# Side-chain swaps in a nanobody against a 4Fe-4S binding protein

The target is a 4Fe-4S binding protein from Chloroflexota, or possibly one domain of it.

Target sequence: MKFLAHKQEICDGCRKCEEVCSQLYFKTTDRNYSAIRINNNFNTYHAKKCTQCGECINMCTANAIYRDRNGVVRIDKKLCVGCMGCVGFCTELVMFYNDDQPTPFKCVACGACVKACPKHALEILVSQA

Starting nanobody: QVQLVESGGGLVRPGGSLRLSCAASGSSSTFDLMGWYRQAPGKQRELVARIFLYGETDYADSVKGRFTISRDNAKNAVYLQMNSLKPEDTAVYYCNAYLVTETLYEYWGQGTQVTVSS

The two are predicted to dock like this:
């Protein structure tokens, strides 16, 4: 199972990861289009991003959510009907949507933010789950 | 300096097939996203297909099931297999690529003509 990991002890909160994610996927600097979100709690920075747990797969009645061969949970945009039930179901609150987009979105462990992080606080890991 | 060079365009009858290729030069880094856009006369440029470094793809609805995008990361190249071609697929096809560093760099090719007509 491929997933994005964050080392909060190294992160300085610069949010370049948010900018590169929104720019790559949606061609905007608006961080509401980023699948990774950095939260500041007294200068401790936590990254909210999908853990690839897959609990949303079985709740999708349109059968639009699946796990690929690398273990990454994906949304088939052809099958998705835009009901947004998975957004509310996600216990980590890392399934996102915006009103101008027909489908929700989440981190898919693409690694672009890893390359952009100046502190090297991000990493793509593989687990045997 | 990065250059994207398209090839494989041409004239084909409806129902035929073409394979577009795009090769990059001047970049030692593998692109994070590569894809194809097209522009028909009098229309806006539109996304046809794109493929991320890890293999995820997006297709325009009008080409799903007929076109297949692939990439070769070792060659820093992207390909578009176009099957069951229709006259409405006639356009100039442009290769596009993104490179992520501290910033996001976008590159375009010069385009290759695809004409589908009897």
């Amino acid at each position: 199972m491929k997933f994005l990991a964050h080392k909060q002890e190294i992160c300085d909160g610069c949010r370049k990861c948010e900018e590169v994610c929104s720019q790559l996927y949606f061609k905007t600097t608006d961080r509401n289009y980023s699948a990774i979100r950095i939260n500041n709690n007294f200068n401790t920075y936590h990254a909210k991003k999908c853990t690839q747990c897959g609990e949303c797969i079985n709740m999708c009645t349109a059968n639009a959510i699946y796990r690929d061969r690398n273990g990454v949970v994906r949304i088939d945009k052809k099958l998705c009907v835009g009901c947004m039930g998975c957004v509310g179901f996600c216990t980590e609150l890392v399934m996102f949507y915006n009103d101008d987009q027909p489908t929700p979105f989440k981190c898919v462990a693409c690694g672009a933010c890893v390359k952009a992080c100046p502190k090297h606080a991000l990493e793509i890991l593989v687990s045997q789950a | 300096q990065v250059q994207l060079v398209e090839s494989g365009g041409g004239l084909v009858r409806p129902g035929g097939s073409l394979r577009l290729s795009c090769a990059a030069s001047g970049s030692s880094s593998t692109f994070d996203l590569m894809g194809w856009y097209r522009q028909a006369p009098g229309k806006q440029r539109e996304l046809v297909a794109r493929i991320f470094l890890y293999g995820e793809t997006d297709y325009a609805d009008s080409v799903k099931g007929r076109f297949t995008i692939s990439r070769d990361n070792a060659k820093n190249a992207v390909y578009l297999q176009m099957n069951s071609l229709k006259p409405e697929d006639t356009a100039v096809y442009y290769c596009n690529a993104y490179l992520v560093t501290e910033t996001l760099y976008e590159y375009w090719g010069q385009g290759t003509q695809v004409t589908v007509s009897s």

Numbering is sequential along each chain, with no antibody scheme. The target's site combines helical residues, including V20, L24, Y25 and K115, with R74 on a strand and loop residues such as K27, K77 and C110.

All structures and binding outcomes here are computer predictions, not measurements. Each variant makes two swaps in the incumbent, the best nanobody so far.

## T30R and T101W

T30 in CDR1 grazes target K115, and T101 in CDR3 grazes target K115 and A116. Once T30R and T101W are introduced, the nanobody becomes a weaker predicted binder. No reliable pose emerges, so contacts cannot explain why. The starting design stays.

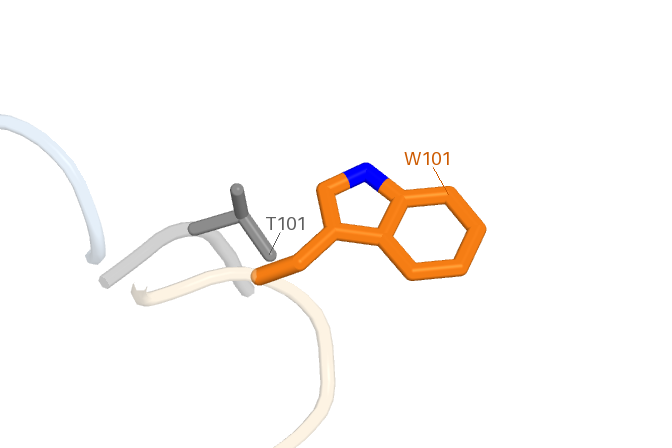
T101W, with no target residue near enough to draw; close-ups show old side chains gray, new ones orange and target residues blue. These views use one predicted model apiece and draw its polar contacts as dashes; the discussion ignores those that don't recur across predictions.

## Y98L and Y105T

In CDR3, Y98 rests against target L24 and hydrogen-bonds to target K27, while Y105 has no stable contact. Following Y98L and Y105T, the target is predicted to be bound far better, making this the incumbent. L98 keeps only the L24 contact, and T105 remains unengaged. Leucine may fit its nonpolar neighbor better, though neither swap is tested alone.

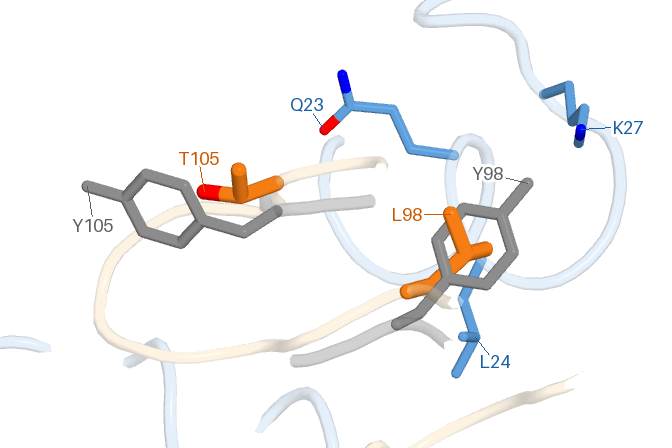
Y98L and Y105T with target Q23, L24 and K27.

## V100D and L104H

In CDR3, V100 nestles against target V20, A112 and K115, with a backbone hydrogen bond to K115. L104 lies against target Q23 and L24. For predicted binding, V100D with L104H is strongly detrimental and is dropped. The pose is uncertain, but polar groups plausibly suit this largely nonpolar patch poorly.

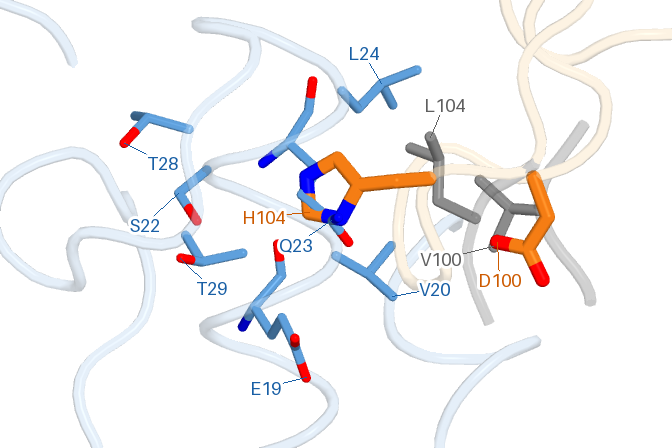
V100D and L104H laid onto the earlier pose, near target V20, Q23 and L24.

## F52L and E102Y

F52 in CDR2 leans on target Y25, while E102 in CDR3 skims target K16, K115 and A116. With F52L and E102Y, the nanobody becomes a much weaker predicted binder, so the incumbent stays. Y102 reaches target K16 and P118. L52 still meets target Y25, but binder Y54 loses its hydrogen bond to Y25 and its contact with target R74. Perhaps the phenylalanine ring helps position CDR2.

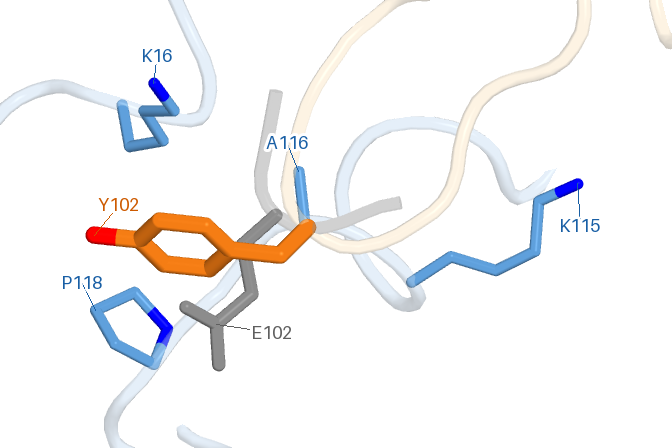
E102Y with target K16, K115, A116 and P118.

## V100I and L104W

V100 sits against target V20, A112 and K115, and L104 against target Q23 and L24. Following V100I and L104W, the target is expected to be bound far worse, and both are discarded. No dependable pose results. Both replacements are hydrophobic but larger, suggesting that fit matters alongside polarity.

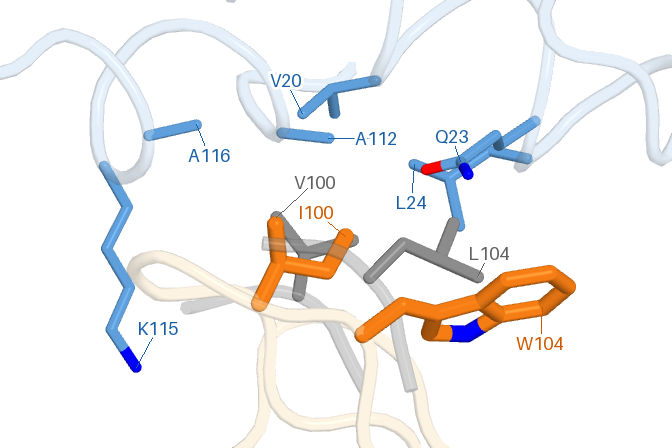
V100I and L104W among target V20, Q23, L24 and A112.

## L53D and E102Y

L53 in CDR2 makes no lasting contact, and E102 skims target K16, K115 and A116. For predicted binding, L53D with E102Y is strongly beneficial, giving a new incumbent. Y102 settles against target P118, binder D32 gains contact with target L24, and binder E56 adds a salt bridge to target K77. D53 has no steady partner, though its charge may complement this lysine-rich site from a distance.

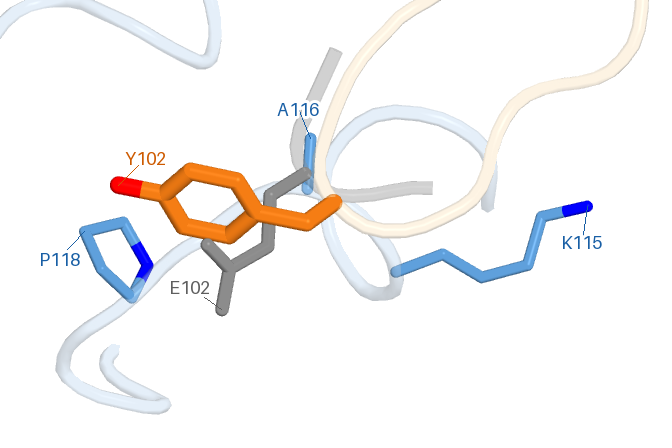
E102Y beside target K115, A116 and P118.

## Y54F and L104F

Y54 in CDR2 hydrogen-bonds to target Y25 and lies against target R74, V108 and C110. L104 meets target Q23 and L24. Once Y54F and L104F are introduced, predicted binding becomes much weaker, and the incumbent holds. F104 keeps the same partners, but F54 loses the hydrogen bond and V108, and binder E56 loses its bridge to target K77. The missing hydroxyl may matter, as may the added bulk at 104.

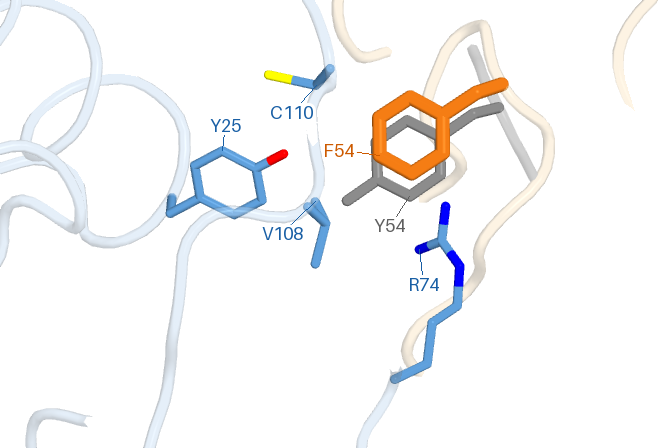
Y54F with target Y25, R74, V108 and C110.

## N96T and Y102N

N96 in CDR3 hydrogen-bonds to target K27, and Y102 rests on target P118. Following N96T and Y102N, the target should be bound about as well as before, by prediction, so the incumbent remains. T96 disengages, and N102 only brushes target K16, K115 and A116. Neither lost contact appears essential.

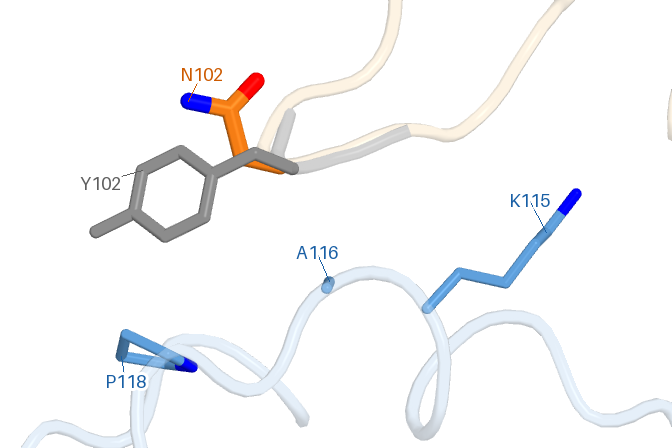
Y102N near target K115, A116 and P118.

## F52Y and Y54I

F52 and Y54 both engage target Y25, with Y54 also covering target R74, V108 and C110. For modelled binding, F52Y with Y54I is highly detrimental and is rejected. Y52 adds target L24, and binder R50 no longer sits near the like charge of target K77. However, I54 keeps only V108 and C110, and losing the hydrogen bond and R74 may outweigh those gains.

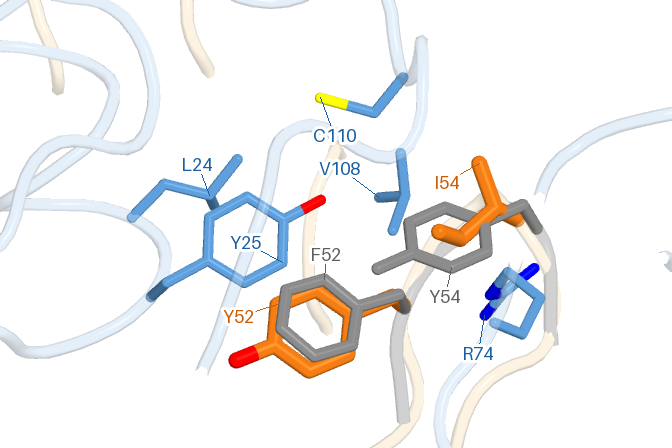
F52Y and Y54I with target L24, Y25, R74, V108 and C110.

## L33K and L98V

L33 in CDR1 and L98 both touch target L24. With L33K and L98V, the nanobody becomes neither a tighter nor a weaker predicted binder, and the incumbent stays. Both replacements still meet L24, and K33 hydrogen-bonds to its backbone, although binder D32 loses touch with it. Lysine's long carbon chain can probably stand in for leucine.

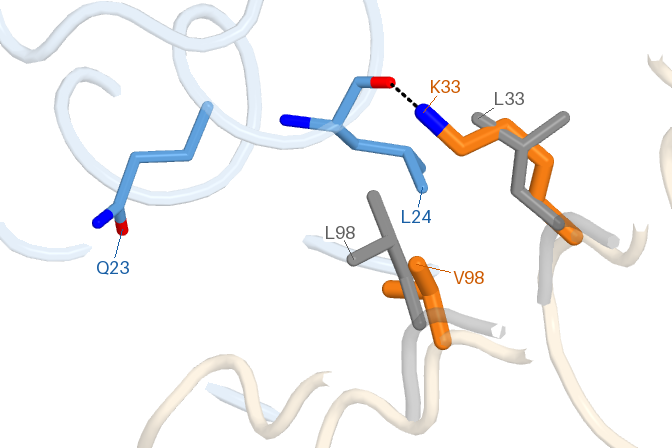
L33K and L98V beside target Q23 and L24.

## Y54H and D58Y

Y54 bonds to target Y25 and covers target R74, V108 and C110, while D58 in CDR2 forms a salt bridge with target K77. Following Y54H and D58Y, the target is predicted to be bound worse, so neither is kept. H54 hydrogen-bonds to Y25 and R74 and touches C110, but Y58 finds no stable partner. Histidine may partly replace tyrosine, and the lost salt bridge may also cost.

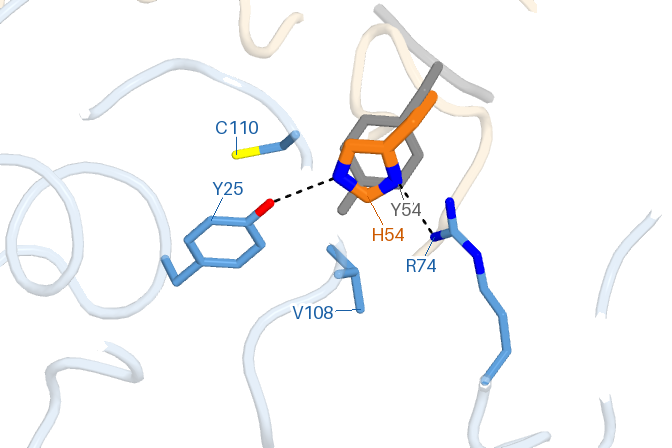
Y54H with target Y25, R74, V108 and C110.

## Y102E and T105Y

Y102 rests on target P118, and T105 has no lasting contact. For predicted binding, reverting both with Y102E and T105Y is neutral, leaving the incumbent in place. E102 again skims target K16, K115 and A116, Y105 stays unengaged, and binder T103 gains a hydrogen bond to K16. This variant differs from the start only by L53D and Y98L, suggesting that this pair carries most of the earlier gains.

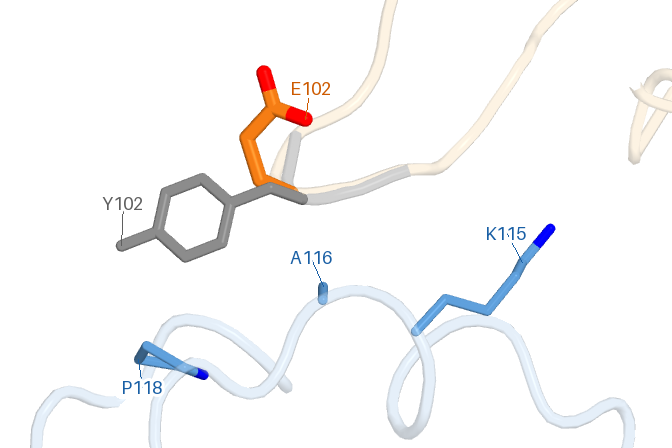
Y102E near target K115, A116 and P118.

## D32F and F52W

D32 in CDR1 touches target L24 and forms a salt bridge with target K115, while F52 leans on target Y25. Once D32F and F52W are introduced, the nanobody becomes a far weaker predicted binder, and both are dropped. The pose shifts: F32 lies along target C110, G111, A112 and K115, and W52 merely grazes C110. New polar links to target K2 and K115 apparently cannot offset lost contacts with target L24, Y25 and K27.

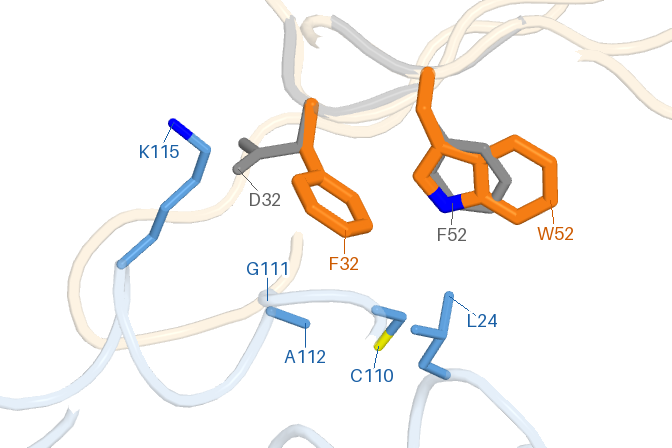
D32F and F52W, with the old binder laid onto the new pose, near target L24, C110 and K115.

## V100L and T101A

V100 fits against target V20, A112 and K115, and T101 now shares a backbone hydrogen bond with target A116. Following V100L and T101A, the target is expected to be bound far worse, so the incumbent stands. L100 keeps its neighbors, but the backbone bonds to K115 and A116 vanish, as does binder D32's contact with target L24. Valine and threonine both branch near the backbone, which may help shape this loop.

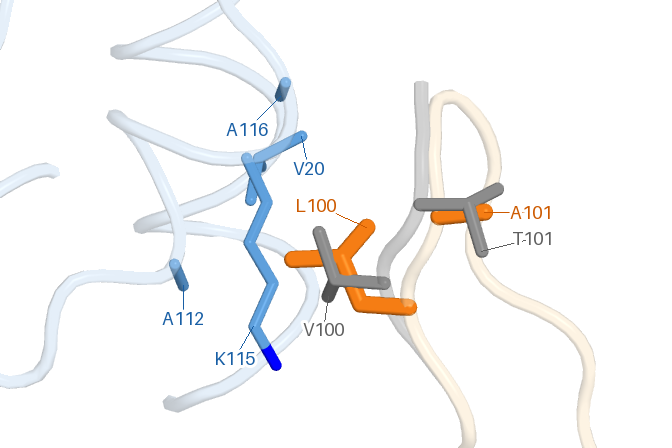
V100L and T101A with target V20, A112, K115 and A116.

## Y54K and D58M

Y54 engages target Y25, R74, V108 and C110, and D58 pairs with target K77. For computed binding, Y54K with D58M is strongly detrimental and is discarded. The pose is unresolved, but adding a positive charge and removing a negative one probably suits target R74 and K77 badly.

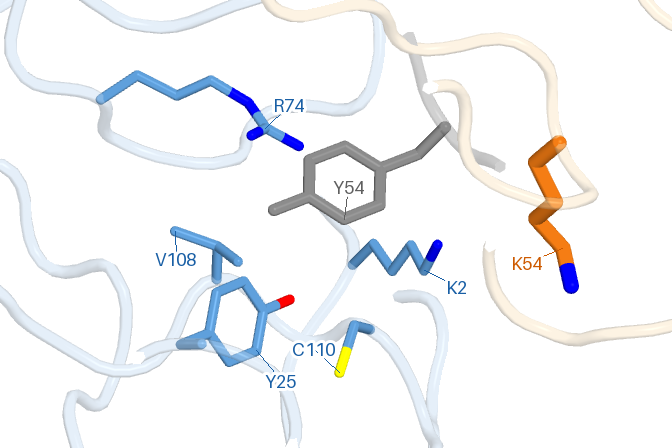
Y54K with target K2, Y25, R74, V108 and C110.

## Y54D and V100Q

Y54 sits by target Y25 and R74, and V100 by target V20 and A112. With Y54D and V100Q, the nanobody becomes a much weaker predicted binder, and the incumbent remains. No trustworthy pose forms, though both swaps plausibly sacrifice nonpolar packing.

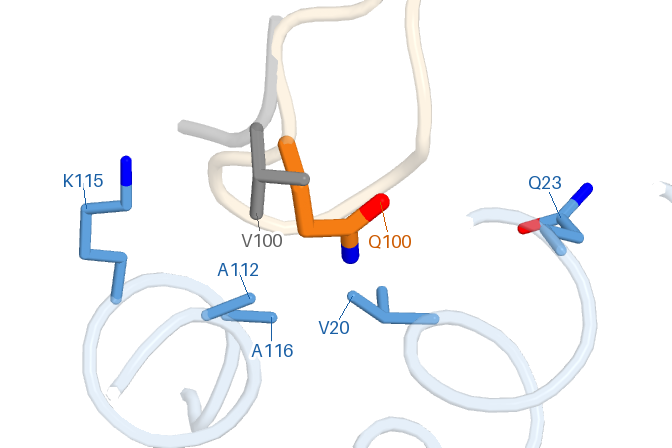
V100Q laid onto the earlier pose, near target V20, A112 and K115.

## The resulting design

The best design carries L53D, Y98L, E102Y and Y105T. It is predicted to bind far better than the start, with a confidently modelled interface.

Final sequence: QVQLVESGGGLVRPGGSLRLSCAASGSSSTFDLMGWYRQAPGKQRELVARIFDYGETDYADSVKGRFTISRDNAKNAVYLQMNSLKPEDTAVYYCNALLVTYTLTEYWGQGTQVTVSS

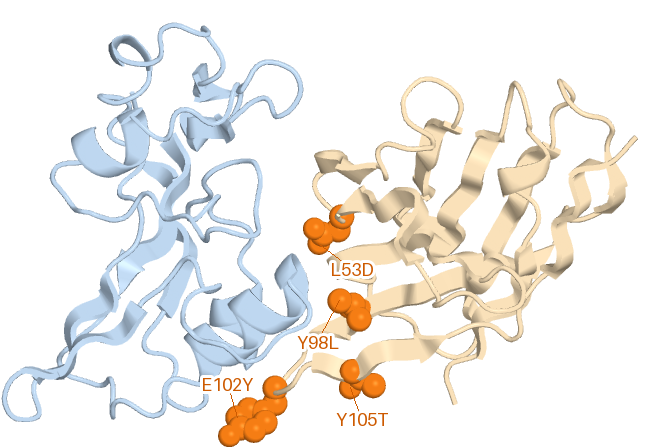
The final complex, with the target pale blue, the binder pale orange and changed side chains as orange spheres.

## What this target wants

The predictions favor compact nonpolar side chains on the target's helical face: valine at binder position 100 against V20 and A112, leucine or perhaps valine at 98 against L24, and leucine at 104 against Q23 and L24. They also favor preserving CDR3's backbone bonds to target K115 and A116.

Around target Y25, they favor binder F52 and Y54, with tyrosine supplying both a ring and a hydrogen bond. Acidic binder residues suit the basic surroundings: D32 faces target K115, E56 and D58 face target K77, E56 also meets target R74, and E106 meets target K27. Binder D53 may help indirectly, while positions 33, 96, 102 and 105 appear tolerant.

The predictions argue against enlarging or polarizing binder positions 100 and 104, replacing F52 or Y54, or removing D32 or D58. Because the swaps come in pairs, each single-position preference remains an inference.